Designing a minibinder against a YdhG-like protein

The target is a YdhG-like domain-containing protein from Bacteroidota, possibly one domain of a longer chain.

Target sequence: MPTNLESFYIQQDEPLRSYFISLRDIILQHDKDITNAWKFNMPFFLYKGKMFCYIWTHKKRQQPFIGFSEGKRMEHPGLTFENRSRIKIMILDAGKELPVNTIKQVLDMAIELVKRDL

The starting binder is a helical miniprotein of 71 residues: NEYEALLEIMNVDKKAQSLRKIIANDTDDSPELYEKFYELFKSVAKKNGFDFDEEDIKEMVIEFYLELKSQ

Predicted starting complex, target first:
Amino acid sequence: MPTNLESFYIQQDEPLRSYFISLRDIILQHDKDITNAWKFNMPFFLYKGKMFCYIWTHKKRQQPFIGFSEGKRMEHPGLTFENRSRIKIMILDAGKELPVNTIKQVLDMAIELVKRDL
Amino acid sequence: NEYEALLEIMNVDKKAQSLRKIIANDTDDSPELYEKFYELFKSVAKKNGFDFDEEDIKEMVIEFYLELKSQ
């Protein structure tokens, strides 16, 4: 039987399925110390065992997003609180190419915070 | 906003304080612990007249957990 993490990826309808798989791969390939795990009933990414971001579908927009655990400590035009108080999200568009350079830029910021807190 | 208000209420809630001790002594974020916080947040939100959906509650639980772990 597939794990909950595997099920998240394979149960999506296109175009979200391919988009989330590509997004996962971009995040994992960004740094050798990043892993993907099932936390809080969501796919979380960990740097050296510390949770720093997750991916999900924005309910209202029906688009993928990356949520950053330390968003309050991050400033970037691609990140928004909406109603949140700590987490910031980067809302994406599954109908367009992944903004790989922007994602990598924000991943660097998030990982630097994890390194500082270790 | 109502998001911040609920988080403040949870910071002083007696049941949440009991669960904080479990987090402090537990190095894993078990599914059981998540479910207890999720149900508590949902219950407290309803009691105080907040109309949060499931995704809002999930994210508030995450934020609460992360705040506790940063102490």
């Amino acid at each position: 039987m597939p794990t909950n993490l595997e099920s998240f990826y394979i149960q999506q309808d296109e175009p979200l399925r391919s988009y989330f798989i590509s997004l996962r791969d971009i995040i994992l390939q960004h740094d050798k110390d990043i892993t993907n795990a099932w936390k809080f009933n969501m796919p979380f990414f960990l740097y050296k065992g510390k949770m720093f971001c997750y991916i999900w579908t924005h309910k209202k927009r029906q688009q993928p997003f990356i949520g950053f655990s330390e968003g309050k400590r991050m400033e970037h035009p691609g990140l928004t609180f909406e109603n949140r108080s700590r987490i910031k999200i980067m809302i994406l568009d599954a109908g367009k190419e992944l903004p790989v350079n922007t994602i990598k830029q924000v991943l660097d910021m998030a990982i630097e915070l994890v390194k500082r807190d270790l | 906003n109502e998001y911040e208000a609920l988080l403040e209420i949870m910071n002083v809630d007696k049941k949440a304080q009991s669960l904080r001790k479990i987090i402090a002594n537990d190095t894993d974020d078990s599914p059981e612990l998540y479910e207890k916080f999720y149900e508590l947040f949902k219950s407290v939100a309803k009691k105080n007249g907040f109309d949060f959906d499931e995704e809002d509650i999930k994210e508030m639980v995450i934020e609460f957990y992360l705040e506790l772990k940063s102490q």

The target's site combines hydrophobic side chains (F40, M42, F44 and M51) with a loop running from N83 to I87 that carries two arginines. The binder meets it mainly through helix 4. All structures here are computed, and each reported effect rests on a prediction of the interface, with nothing measured. Every round mutates the parent sequence, meaning the best design so far.

1. How does predicted affinity change with E to K at position 59 and E to F at position 63? It falls sharply, and the binder cannot be placed reliably. In the parent, helix 4's E59 forms a salt bridge with target R84 and a hydrogen bond with Y54, while E63 hydrogen-bonds to the target backbone from S85 to I87. Lysine reverses one charge and phenylalanine cannot make those bonds, so either could be responsible.

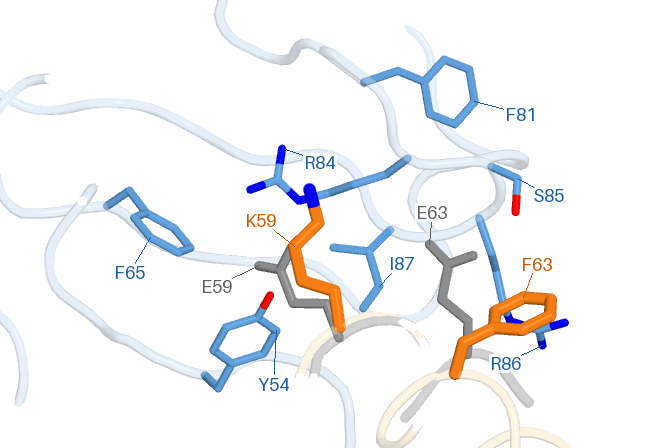
Mutations at 59 and 63, overlaid on the parent's pose near target Y54 and R84 to I87, with old side chains gray, new ones orange and target residues blue. These views use one predicted model apiece and draw its polar contacts as dashes; a bond that most other predictions lack is treated as absent in the text.

2. True or false: L to F at position 66 weakens predicted binding? False; it barely shifts. This helix 4 leucine lies against target S69 and R86, whereas the ring reaches F44, M51 and S69. Binder I62 loses touch with target F44, so gains and losses may cancel. The parent stays.

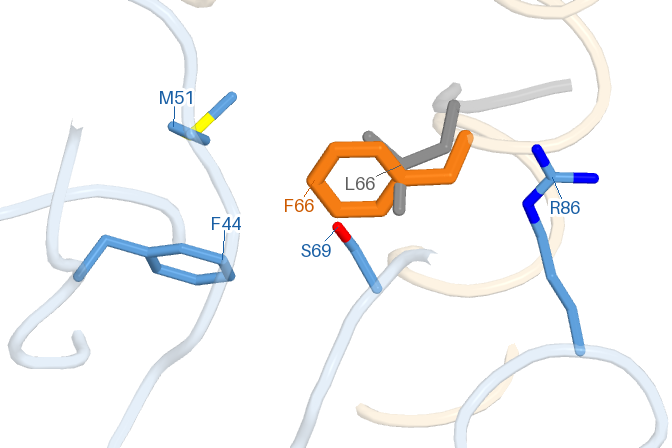
L to F at position 66, with target F44, M51, S69 and R86.

3. How does a variant with E to N at position 4, E to D at 59, I to L at 62 and E to K at 63 compare with the parent? It is predicted to bind far more weakly, with no dependable placement. Lysine at 63 is a plausible culprit, since it brings positive charge to backbone groups that were bonding to an acid, but four simultaneous mutations leave the cause open.

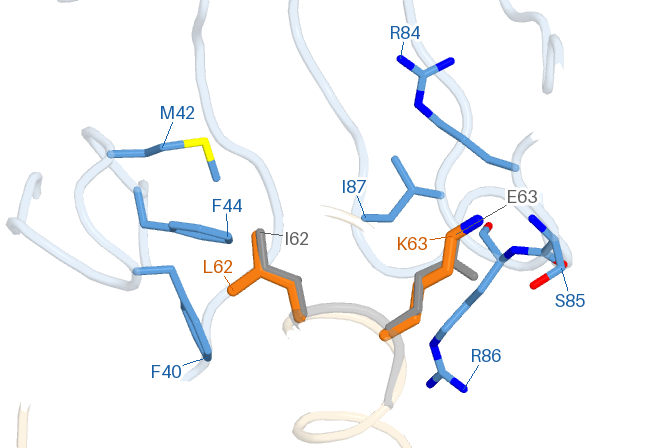
E to K at 63 and I to L at 62, overlaid on the parent's pose near target F40, M42, F44 and R84 to I87.

4. Is predicted binding preserved with L to I at position 66? No, it is reduced. Isoleucine keeps target S69 and R86 and adds I87, while binder I62 again loses target F44. The contacts do not clearly explain the decline, though a side chain that branches close to the backbone may suit this helical position less well.

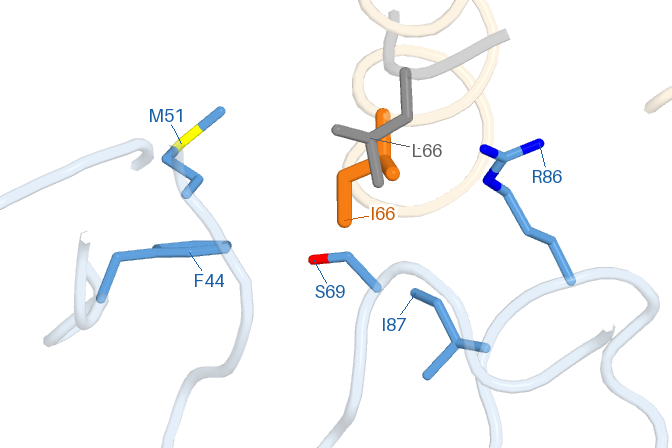
L to I at position 66, with target F44, M51, S69, R86 and I87.

5. What does Y to W at position 3 do to predicted affinity? It rises. Both rings, projecting from helix 1, rest against target N83 and R84. With the partners unchanged, the likely advantage is tryptophan's broader face, which suits flat amide and guanidinium groups. W3 joins the parent sequence.

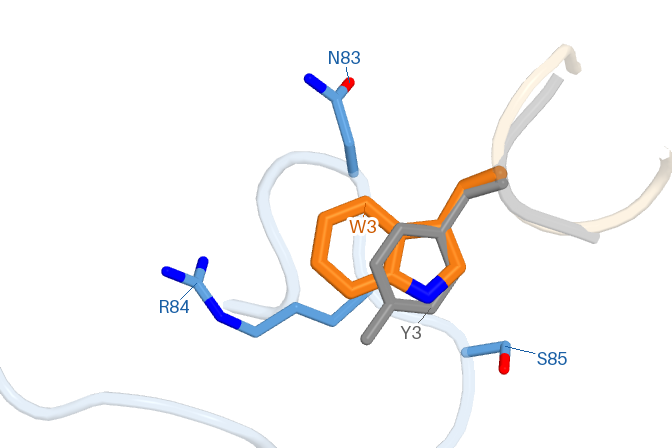
Y to W at position 3, with target N83, R84 and S85.

6. True or false: D to F at position 29 with E to D at position 63 makes a weaker predicted binder? True, much weaker. Binder loop residue 29 trades its salt bridge with target K39 for contact with F40. The shorter acid at 63 still bonds to the target's S85 to I87 stretch, but less extensively. This round cannot separate the two effects.

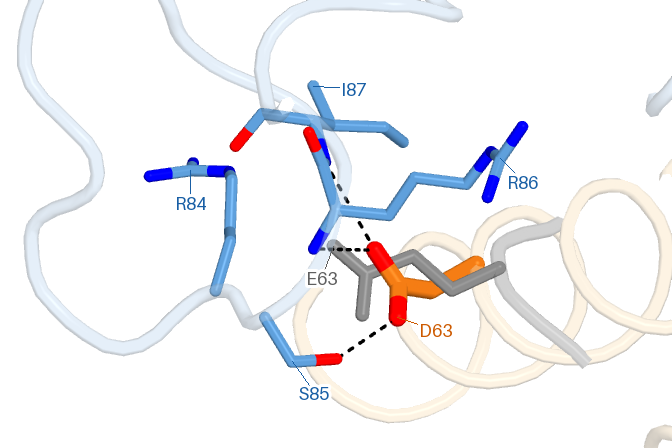
E to D at position 63, with target R84 to I87.

7. Against the parent, how does D to E at position 29 with E to Q at 63 fare? Modelled binding is far weaker, and no trustworthy complex emerges. Position 29 keeps its charge, but 63 loses it, suggesting that the target's arginine-rich loop prefers a carboxylate to an amide.

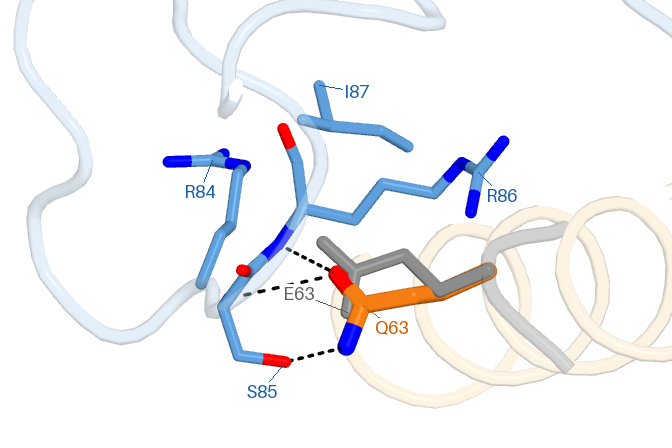
E to Q at position 63, with target R84 to I87.

8. Does predicted binding survive W to Y at position 3, E to S at 55, E to D at 63 and L to D at 66? No, it drops steeply, leaving the binder's position uncertain. The set undoes the tryptophan gain, shortens helix 4's contact with target W56, shortens the acid at 63 and puts charge where leucine sat. Blame cannot yet be assigned.

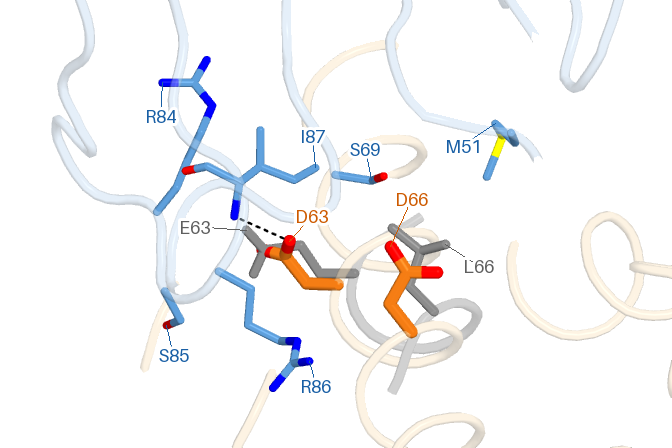
E to D at 63 and L to D at 66, with target M51, S69 and R84 to I87.

9. How does predicted affinity respond to E to D at position 63 alone? It holds steady. Aspartate keeps the hydrogen bonds to the target backbone from S85 to I87 and to the S85 side chain, while nearby contacts shuffle. Either acid evidently serves, so this mutation alone does not account for rounds 6 and 8. The parent is retained.

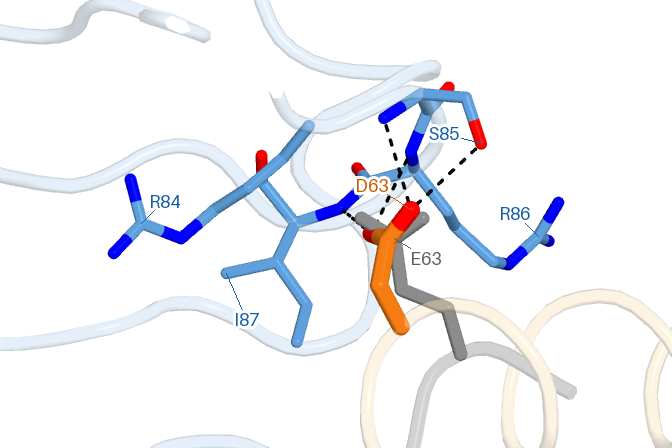
E to D at position 63, with target R84 to I87.

10. True or false: L to D at position 66 by itself weakens predicted binding? True, severely, and the model finds no convincing arrangement. Leucine covers target S69 and R86 beside the hydrophobic patch. Despite the nearby arginine, a carboxylate is probably costly to bury here. This mutation could suffice to explain round 8.

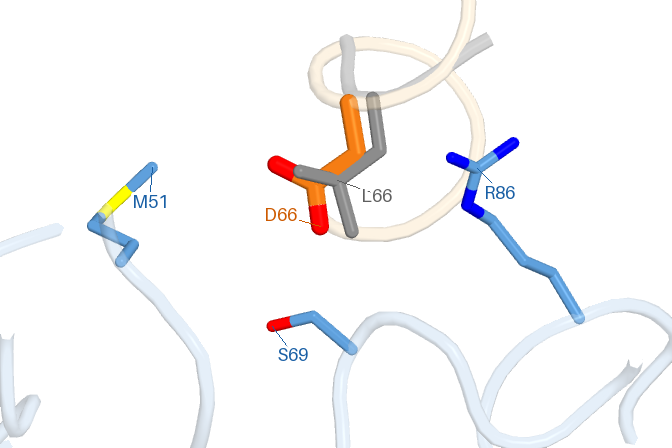
L to D at position 66, overlaid on the parent's pose with target M51, S69 and R86.

11. How does the variant with only D to E at position 29 bind? About as the parent does, by prediction, so it is not adopted. Both acids form a salt bridge with target K39. Its harmlessness here points to glutamine at 63 as the likely trouble in round 7.

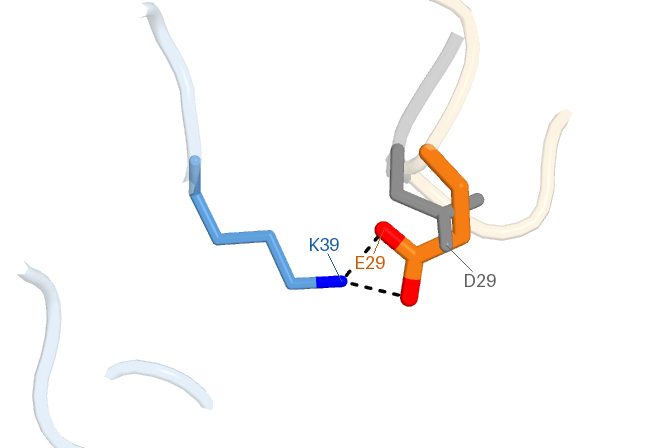
D to E at position 29, with target K39.

12. Is predicted binding preserved with E to N at position 4 and I to Y at 62? Yes, essentially. Binder position 4 only grazes the target either way. At 62, tyrosine keeps target F40, F44 and I87, gives up M42, reaches M51 and Y54, and hydrogen-bonds to S69. Binder E55 meanwhile loses its hydrogen bond to target W56. The wider reach brings no net gain, and the parent stands.

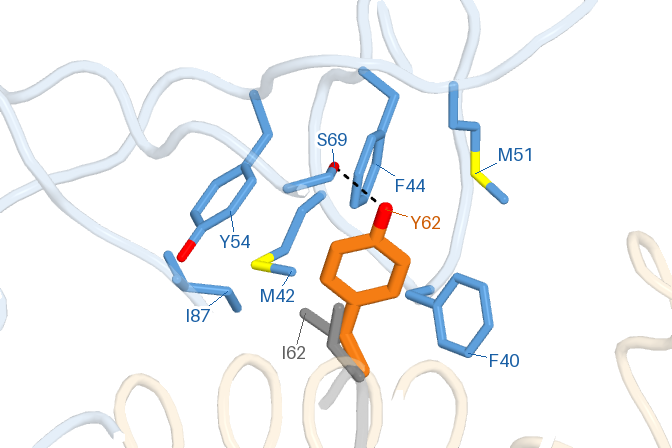
I to Y at position 62, with target F40, M42, F44, M51, Y54, S69 and I87.

13. Which way does predicted affinity move with D to F at position 29 and L to F at 66? It rises. F29 leans on target F40, and neighboring binder D28 takes over the salt bridge to K39, a replacement not seen in round 6. F66 adds target M51 to S69 and R86. Since F66 was neutral on an earlier parent and F29 belonged to a losing pair, the benefit may depend on context. Both are carried forward.

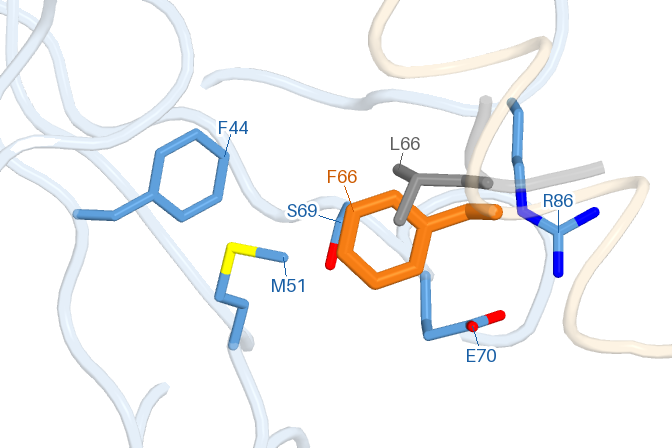
L to F at position 66, with target F44, M51, S69, E70 and R86.

14. True or false: V to A at position 61 lowers predicted affinity? True, by a wide margin. Valine on helix 4 sits against target F40, which alanine scarcely reaches. Binder D28 also loses its salt bridge to target K39, and binder E35 its hydrogen bond to target N41. Valine's two methyl groups seem to help seat this whole edge of the interface.

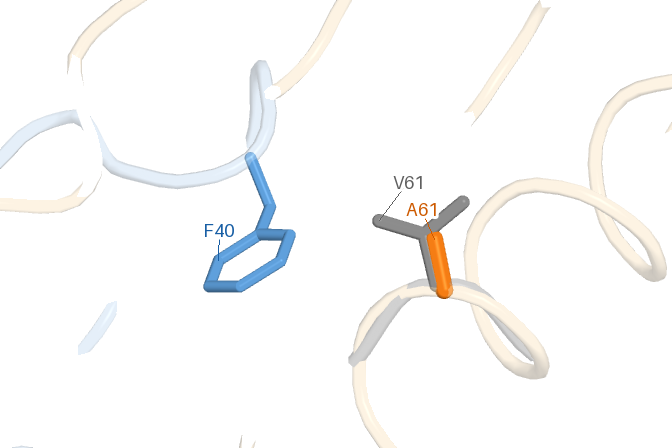
V to A at position 61, with target F40.

15. How does the variant with E to L at position 4, E to S at 55, I to A at 62 and E to D at 63 compare? It is predicted to bind more tightly than the parent. L4 settles against target S85, which glutamate only brushed, and S55 keeps the hydrogen bond to target W56. A62 retains just F40 of isoleucine's many target partners, while D63 holds the loop backbone and bonds to the S85 side chain. Smaller residues may let helix 4 sit closer, but no mutation can be credited individually. All four enter the parent sequence.

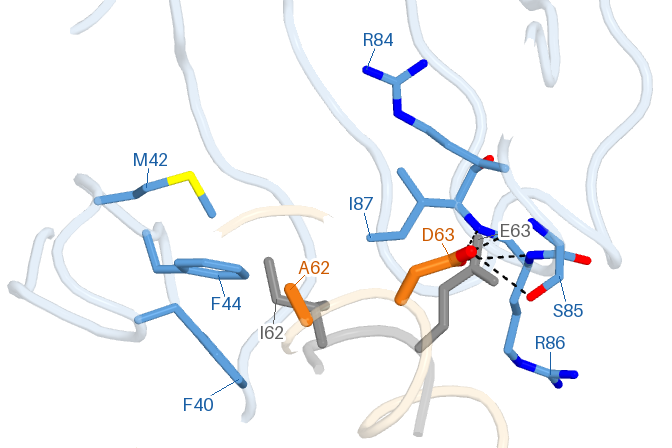
E to D at 63 and I to A at 62, with target F40, M42, F44 and R84 to I87.

16. Is predicted binding maintained with E to L at position 54 and S to Y at 70? No, it is greatly reduced, with no reliable docking. In the parent's helix 4, E54 touches target M1 and S70 hydrogen-bonds to target R86. Tyrosine may crowd that arginine, or losing the acid may matter; the pair leaves this unresolved.

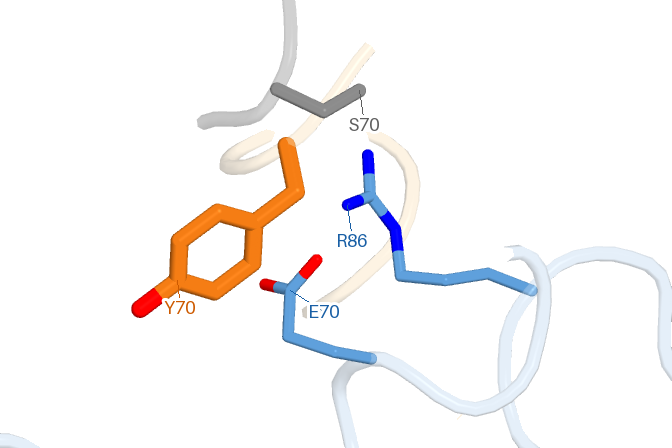
S to Y at position 70, with target E70 and R86.

The best design overall comes from round 15. It carries W3, L4, F29, S55, A62, D63 and F66, and its confidently modelled interface is predicted to bind far better than the start.

Final sequence: NEWLALLEIMNVDKKAQSLRKIIANDTDFSPELYEKFYELFKSVAKKNGFDFDESDIKEMVADFYFELKSQ

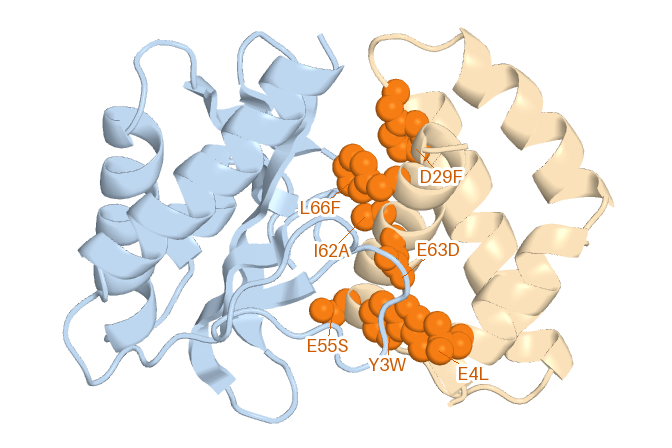
The final complex, with the target pale blue, the binder pale orange and side chains that differ from the start as orange spheres.

What does this target want? The predictions favor an acid, D or E, at binder position 63 to hold the target backbone from S85 to I87, and tryptophan at 3 against target N83 and R84. They favor hydrophobic cover for target F40, with valine at 61 supported in the best design by F29, Y34 and Y65, and leucine or phenylalanine at 66. Position 62 is more permissive, accepting alanine or tyrosine alongside other mutations. The best design also pairs binder D28, E59 and E67 with target K39, R84 and R86, respectively, though E59 and E67 are never tested alone and neither is D28.

The predictions argue against aspartate or isoleucine at 66 and alanine at 61. Less certainly, since those mutations come in groups, they discourage removing the acid at 63, reversing the charge at 59, and combining leucine at 54 with tyrosine at 70.